Mutating a nanobody against a DUF6966 protein

The target, a DUF6966 domain-containing protein from Gammaproteobacteria: MESKPDQLLHVIEEAAALMRSVGEDHWAGWLEKDARWIRASDFYGVQHFYSAFGGMGSITDLVIHPLNKHRVAESEISAVNDRLQYLLGRGYELAQEVRREEAGG

The starting nanobody: QVQLVESGGGLVQAGGSLRLSCAASGITIRYLLMGWYRQAPGKERELVAGIGGGGGRTYYADSVKGRFTISRDNAKNTVYLQMNSLKPEDTAVYYCAALSSSSREPLYWGQGTQVTVSS

Co-folded model of the target and the binder:
Amino acid sequence: MESKPDQLLHVIEEAAALMRSVGEDHWAGWLEKDARWIRASDFYGVQHFYSAFGGMGSITDLVIHPLNKHRVAESEISAVNDRLQYLLGRGYELAQEVRREEAGG
Amino acid sequence: QVQLVESGGGLVQAGGSLRLSCAASGITIRYLLMGWYRQAPGKERELVAGIGGGGGRTYYADSVKGRFTISRDNAKNTVYLQMNSLKPEDTAVYYCAALSSSSREPLYWGQGTQVTVSS
Repeated sequence: MESKPDQLLHVIEEAAALMRSVGEDHWAGWLEKDARWIRASDFYGVQHFYSAFGGMGSITDLVIHPLNKHRVAESEISAVNDRLQYLLGRGYELAQEVRREEAGG
Repeated sequence: QVQLVESGGGLVQAGGSLRLSCAASGITIRYLLMGWYRQAPGKERELVAGIGGGGGRTYYADSVKGRFTISRDNAKNTVYLQMNSLKPEDTAVYYCAALSSSSREPLYWGQGTQVTVSS
């Protein structure tokens, strides 16, 4: 069975790759840093990932759209955003679980 | 052609209220962060209130918390700033801005509307 940190790493890597494919370089760079820390077993990567959620202008507000300078065809906007939101939502849940395990342990 | 047009500014006595509007054309604001900035004479432009597109999350500078309320009406492509309990230090030109939800950098600016609060 794959560990929660490894599951989180895979989700973060997939989200970052999706972001890079549509020209979302700011948040992809954020996630890639998190992935490097998590791959090195540095819990800071989980905390730094979790800190991206919540406030105005956070990753929670991100919309992949040509108005935001993304390279995405109009016909693909809905699918890309649905996939990204799924990955980020899954990552958020995993990060909560990992953080809870560290706090409890 | 993208255009943000502010309205609702004016002269008001301290303790009074004003409601600013920012009507956007040439873009749809539903996918963008929207903000109100202000610039007093001799000062740098500062963000006073912001609102997210998807989640509707808001931001307020400490100097205006509890007095100002930002809102948006995506169907009207318009953002609002309700300003209550105005103080002379709120005197400034107020600018509407559309910001990238990615970088949070301003993409478009309005021309500004003057708000003057007399004591």

The site centered on the target's G54 to K69, a stretch made mostly of loops. It offered hydrophobic side chains at M56, L62, V63 and L67, and hydrogen-bonding partners at D61, at N68 and along the backbone. Target helices placed W27, N81 and Q85 nearby. Numbering runs sequentially along each chain, with no antibody scheme.

Structures and outcomes alike are computed predictions, with no assay behind them. In each round a script mutated the binder, and the result was compared with the parent sequence, the best design up to that point.

1. Y31->S, in CDR1, was predicted to leave binding about the same, and the parent sequence stayed. Serine gave up the ring's contact with target V63 but still touched H65. The hydrogen bond to target N68 survived, as it came from the binder's backbone.

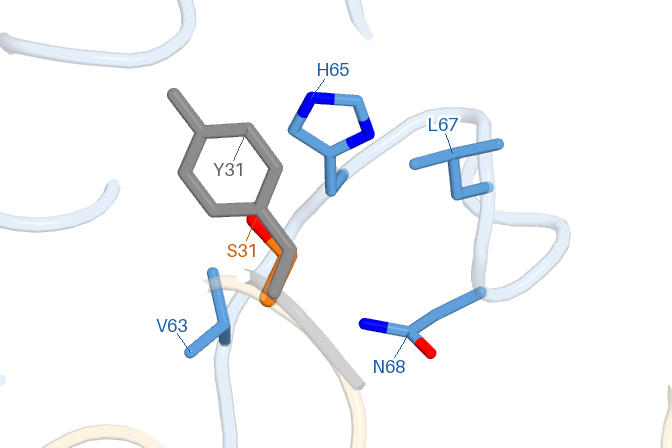
Y31->S beside target V63, H65, L67 and N68, with the old side chain gray, the new one orange and target residues blue. These views use one predicted model apiece and draw its polar contacts as dashes; only those that persist from model to model count as bonds in the text.

2. S100->L, in CDR3, was predicted to strengthen binding and was carried forward. Serine had only grazed target N68, whereas the longer leucine lay against both N68 and K69. Better packing is a plausible cause, though the whole binder also shifted, bringing its framework L47 onto target M56 and breaking the hydrogen bond from its R57 to target G54.

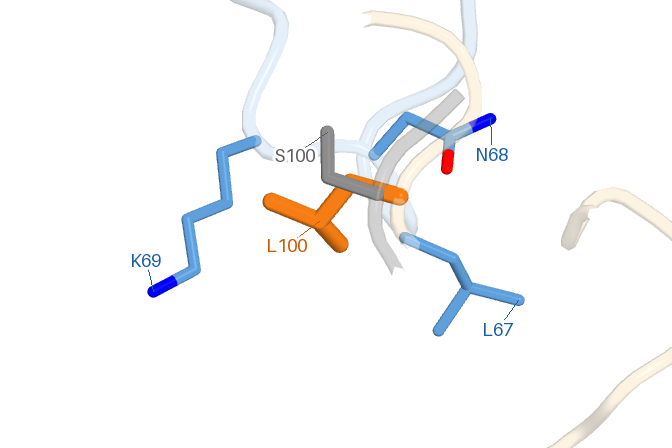
S100->L with target L67, N68 and K69.

3. G54->L and G55->Y, in the binder's CDR2, were computed to be favorable, and both joined the parent sequence. The glycines had offered almost no contact. Leucine now rested on target V63 and N81, while tyrosine brushed target Q85. Filling unused space probably helped, but the credit belongs to the pair.

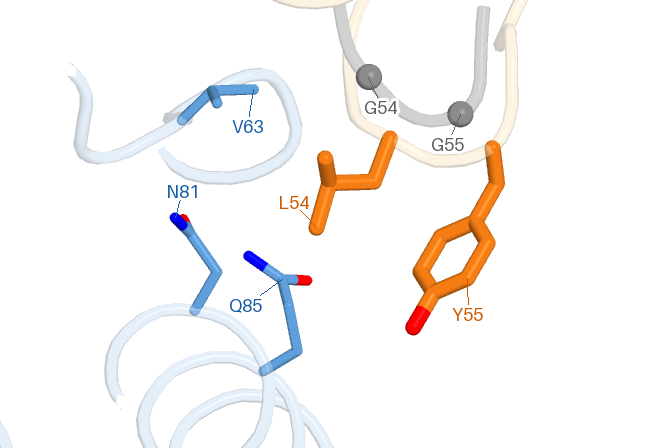
Binder G54->L and G55->Y with target V63, N81 and Q85.

4. With I27->L in CDR1 and S102->Y in CDR3, the design was expected to be a much weaker binder and was dropped. Position 27 lost only a faint touch on target L67. S102 had hydrogen-bonded to target W27 and nestled against L62, but tyrosine lay on target N68 instead. The ring may have been too large for serine's place, although neither mutation was tested alone.

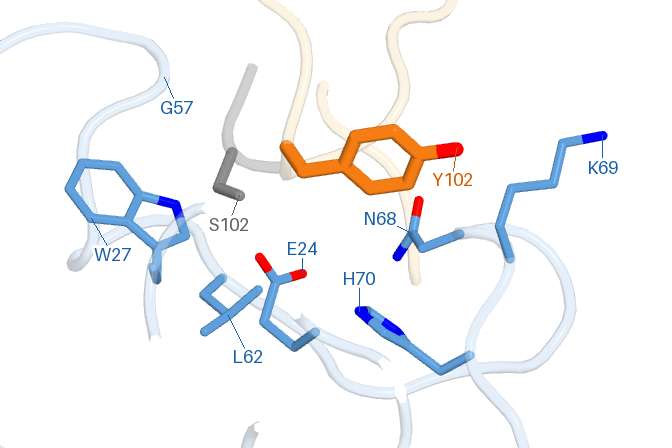
S102->Y among target residues including W27, L62 and N68.

5. Y31->F made little difference to predicted binding and was not kept. Phenylalanine preserved the contacts with target V63, H65 and N68 and added one with L67, suggesting that the tyrosine hydroxyl was dispensable.

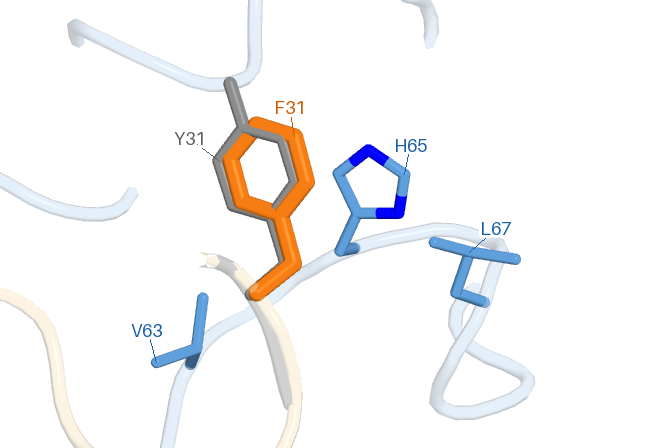
Y31->F with target V63, H65 and L67.

6. The CDR1 pair I27->V and Y31->N was computed to be highly unfavorable and was discarded. The parent residues had touched target V63, H65, L67 and N68, but the variant could not be placed reliably, so contacts cannot explain the loss.

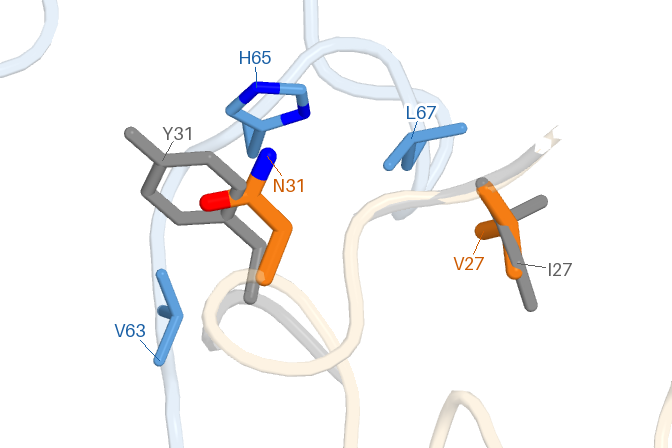
Y31->N and I27->V laid onto the parent's pose, near target V63, H65 and L67.

7. Y59->W in CDR2 with L107->S in CDR3 was predicted to weaken binding sharply, leaving the parent sequence in place. Tryptophan still covered target G55 and M56 but lost tyrosine's packing and hydrogen bond with D61. Position 107 lost a marginal contact with target L67. A new salt bridge from binder R57 to target D61 apparently did not compensate.

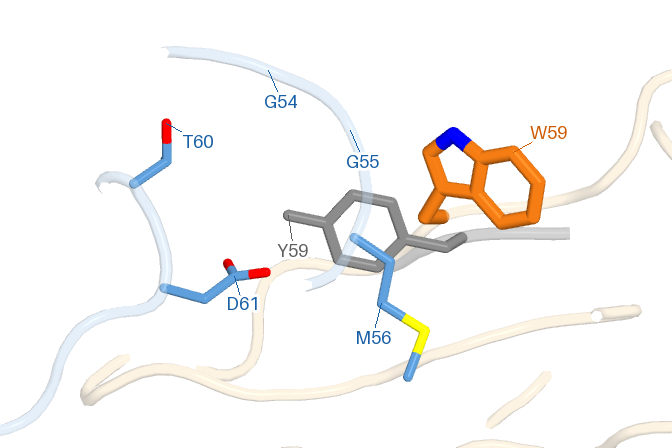
Y59->W with target G54, G55, M56, T60 and D61.

8. Y59->L together with S101->R, in CDR3, gave what was expected to be a far weaker binder, and neither was retained. No trustworthy pose emerged. In the parent, Y59 had hydrogen-bonded to target D61, and S101 to target N68 and the V63 backbone. Leucine has no hydroxyl and arginine is much bulkier than serine, so either could have disrupted these bonds.

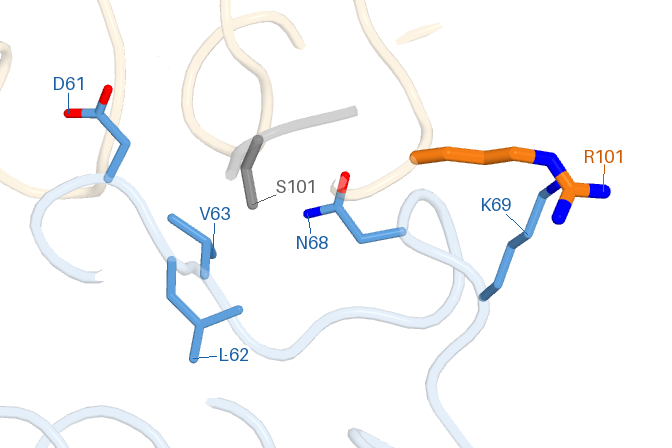
S101->R laid onto the parent's pose, near target D61, L62, V63, N68 and K69.

9. L33->I, in CDR1, was computed to be roughly neutral and was passed over. Isoleucine held on to target M56 and also reached D61. Meanwhile CDR3 gained some contacts and lost others, and these trades may have canceled out.

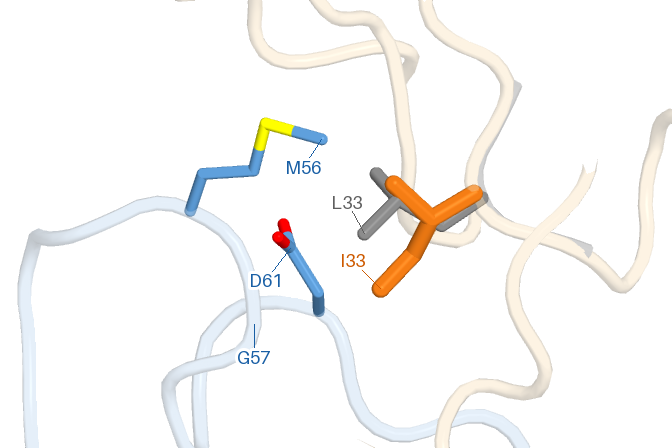
L33->I with target M56, G57 and D61.

10. G52->N, in CDR2, produced a design expected to be a stronger binder, which became the parent sequence. Glycine had hardly reached target D61, but asparagine hydrogen-bonded to both its backbone and its side chain. An amide can donate to carbonyl and carboxylate oxygens alike, which likely explains the gain. Nearby, binder Y55 settled onto target V63 and Q85, while binder L54 left target N81.

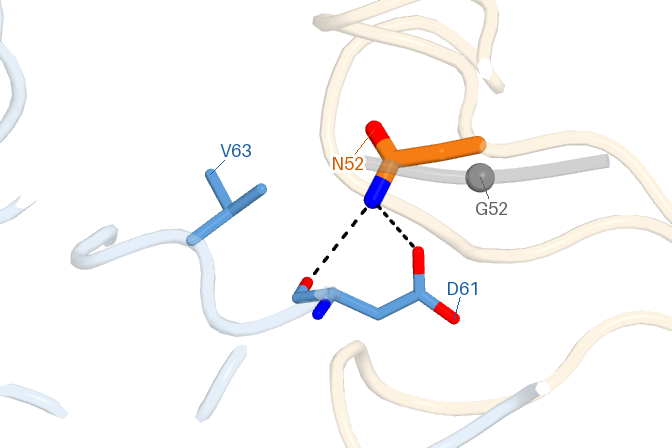
G52->N with target D61 and V63.

11. L54->I and R57->H, both in CDR2, were predicted to weaken binding greatly and were set aside. Position 54 still touched target V63, and position 57 still touched target T60. Binder S101 slipped off target L62, but such modest changes do not explain so large a drop.

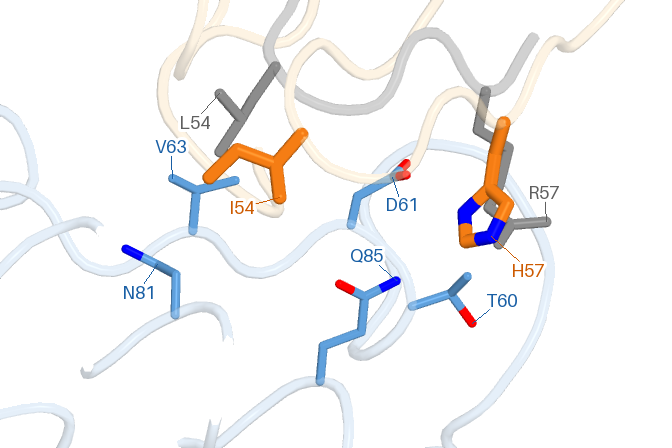
R57->H and L54->I with target T60, D61, V63, N81 and Q85.

12. Combining Y31->F with G53->V in CDR2 left computed binding essentially unchanged, so the parent sequence stood. Phenylalanine reproduced tyrosine's contacts with target V63, H65 and N68. Position 53 made no lasting contact as either residue, so the added bulk seems to have found no partner.

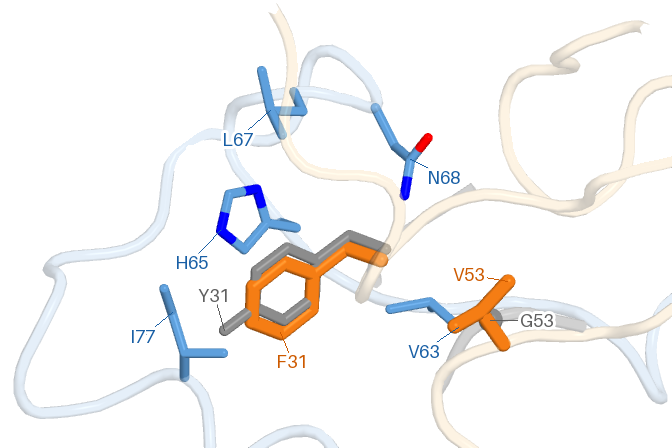
Y31->F and G53->V with target V63, H65, L67, N68 and I77.

13. G50->Y, in CDR2, was computed to be strongly unfavorable and was rejected. Where glycine had skimmed target M56, tyrosine pressed against M56 and D61 and hydrogen-bonded to D61 and the G57 backbone. However, binder N52 and Y59 both lost their bonds to the D61 side chain. The new ring appears to have displaced better interactions than it supplied.

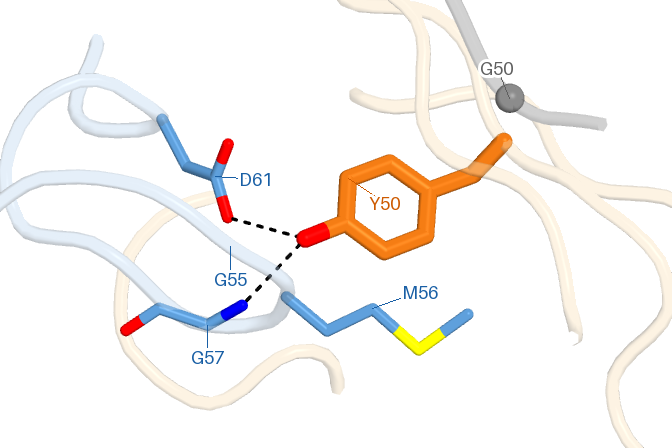
G50->Y with target G55, M56, G57 and D61.

14. L32->V in CDR1 plus Y55->F was expected to make a much weaker binder and went no further. L32 had only lightly touched target N68, while Y55 had leaned on target V63 and Q85. The variant's placement was too uncertain to show what became of those contacts.

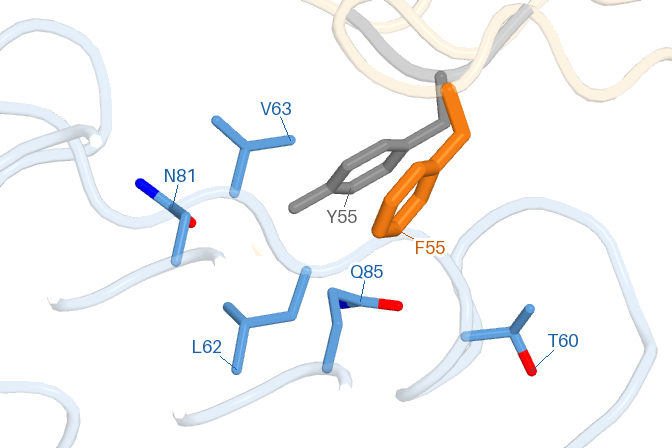
Y55->F laid onto the parent's pose, near target T60, L62, V63, N81 and Q85.

15. R57->V and L100->I were predicted to weaken binding severely, and the parent sequence remained. The short valine lost target T60, and position 100 moved from target K69 to V63, H65 and N68. The binder shifted, breaking the bonds from its Y31 to target N68 and from its N52 to the target D61 backbone. Either mutation might have driven the rearrangement.

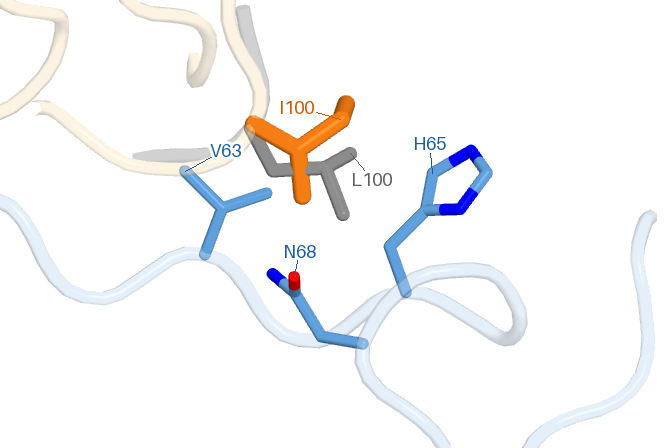
L100->I with target V63, H65 and N68, the old binder laid onto the new pose.

16. Y59->W, this time alone, was computed to be unfavorable and was not adopted. Tryptophan kept the packing against target G55, M56 and D61, but its hydrogen bond went to the G55 backbone instead of D61. As in round 7, this suggests that the bond from tyrosine's hydroxyl to the carboxylate mattered.

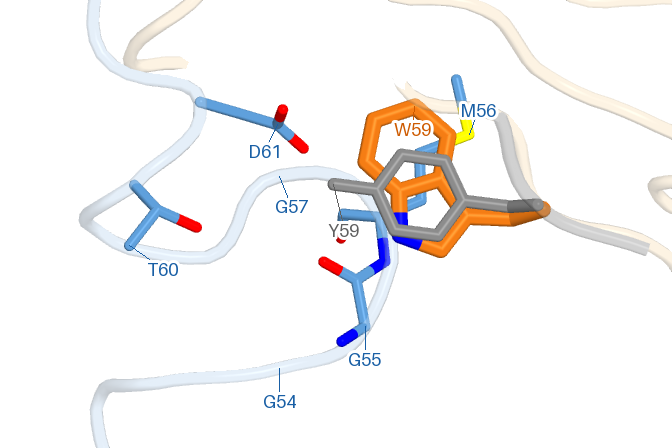
Y59->W among target residues including G55, M56 and D61.

17. On its own, Y55->F was predicted to weaken binding by a wide margin and was dropped. The ring left target V63 and Q85 for F53, T60, G89 and Y92 as the binder moved. Binder Y31 and N52 lost hydrogen bonds to target N68 and D61, respectively. The hydroxyl may have favored the original pose, though it had no evident bonding partner on the target. This mutation could also account for round 14.

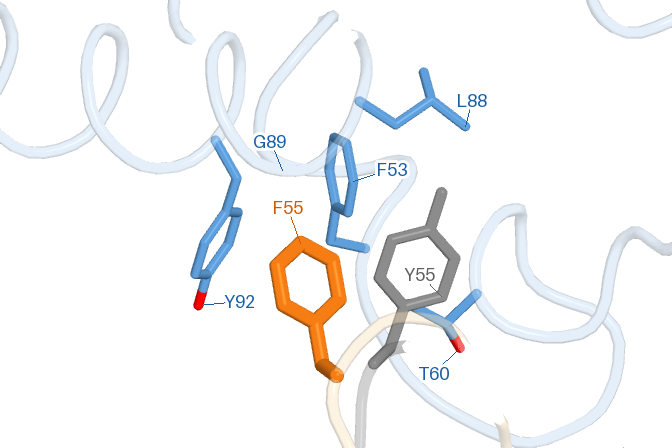
Y55->F with target F53, T60, L88, G89 and Y92, the old binder laid onto the new pose.

The best design came from round 10 and carried G52->N, G54->L, G55->Y and S100->L. Its interface was modelled with confidence, and it was expected to be a far stronger binder than the starting nanobody.

Its sequence: QVQLVESGGGLVQAGGSLRLSCAASGITIRYLLMGWYRQAPGKERELVAGINGLYGRTYYADSVKGRFTISRDNAKNTVYLQMNSLKPEDTAVYYCAALLSSSREPLYWGQGTQVTVSS

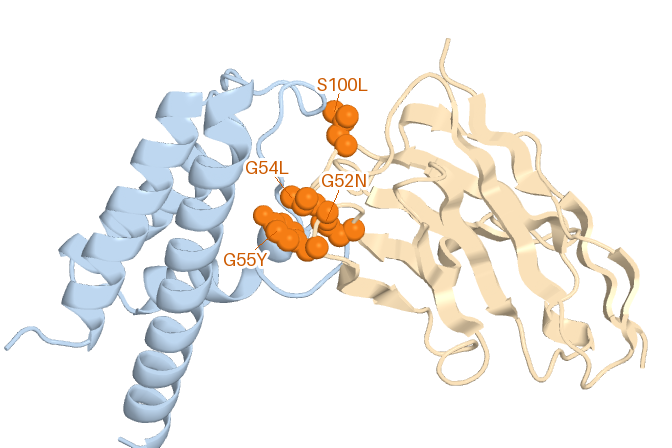
The final complex, with the target pale blue, the binder pale orange and side chains that differ from the start as orange spheres.

Against this target, the predictions favor well-placed hydrogen bonds surrounded by hydrophobic packing. Target D61 was best served by an amide at binder position 52 and a tyrosine at 59. In CDR3, the small, polar S101 bonded to target V63 and N68, and S102 to target W27. Around these, binder leucines 33, 47 and 99 gathered on target M56, binder L54 and Y55 covered target V63, and binder L100 and R57 met target K69 and T60, respectively. Binder position 31, which bonded through its backbone, tolerated serine or phenylalanine.

The predictions argue against tyrosine at binder position 50, tryptophan at 59 and removing the hydroxyl at 55. Bulky residues at 101 or 102 and replacements for R57 also look risky, though they were tried only alongside other mutations. New side chains were favored where they reached unused target surface and left the bonds to D61 and N68 intact.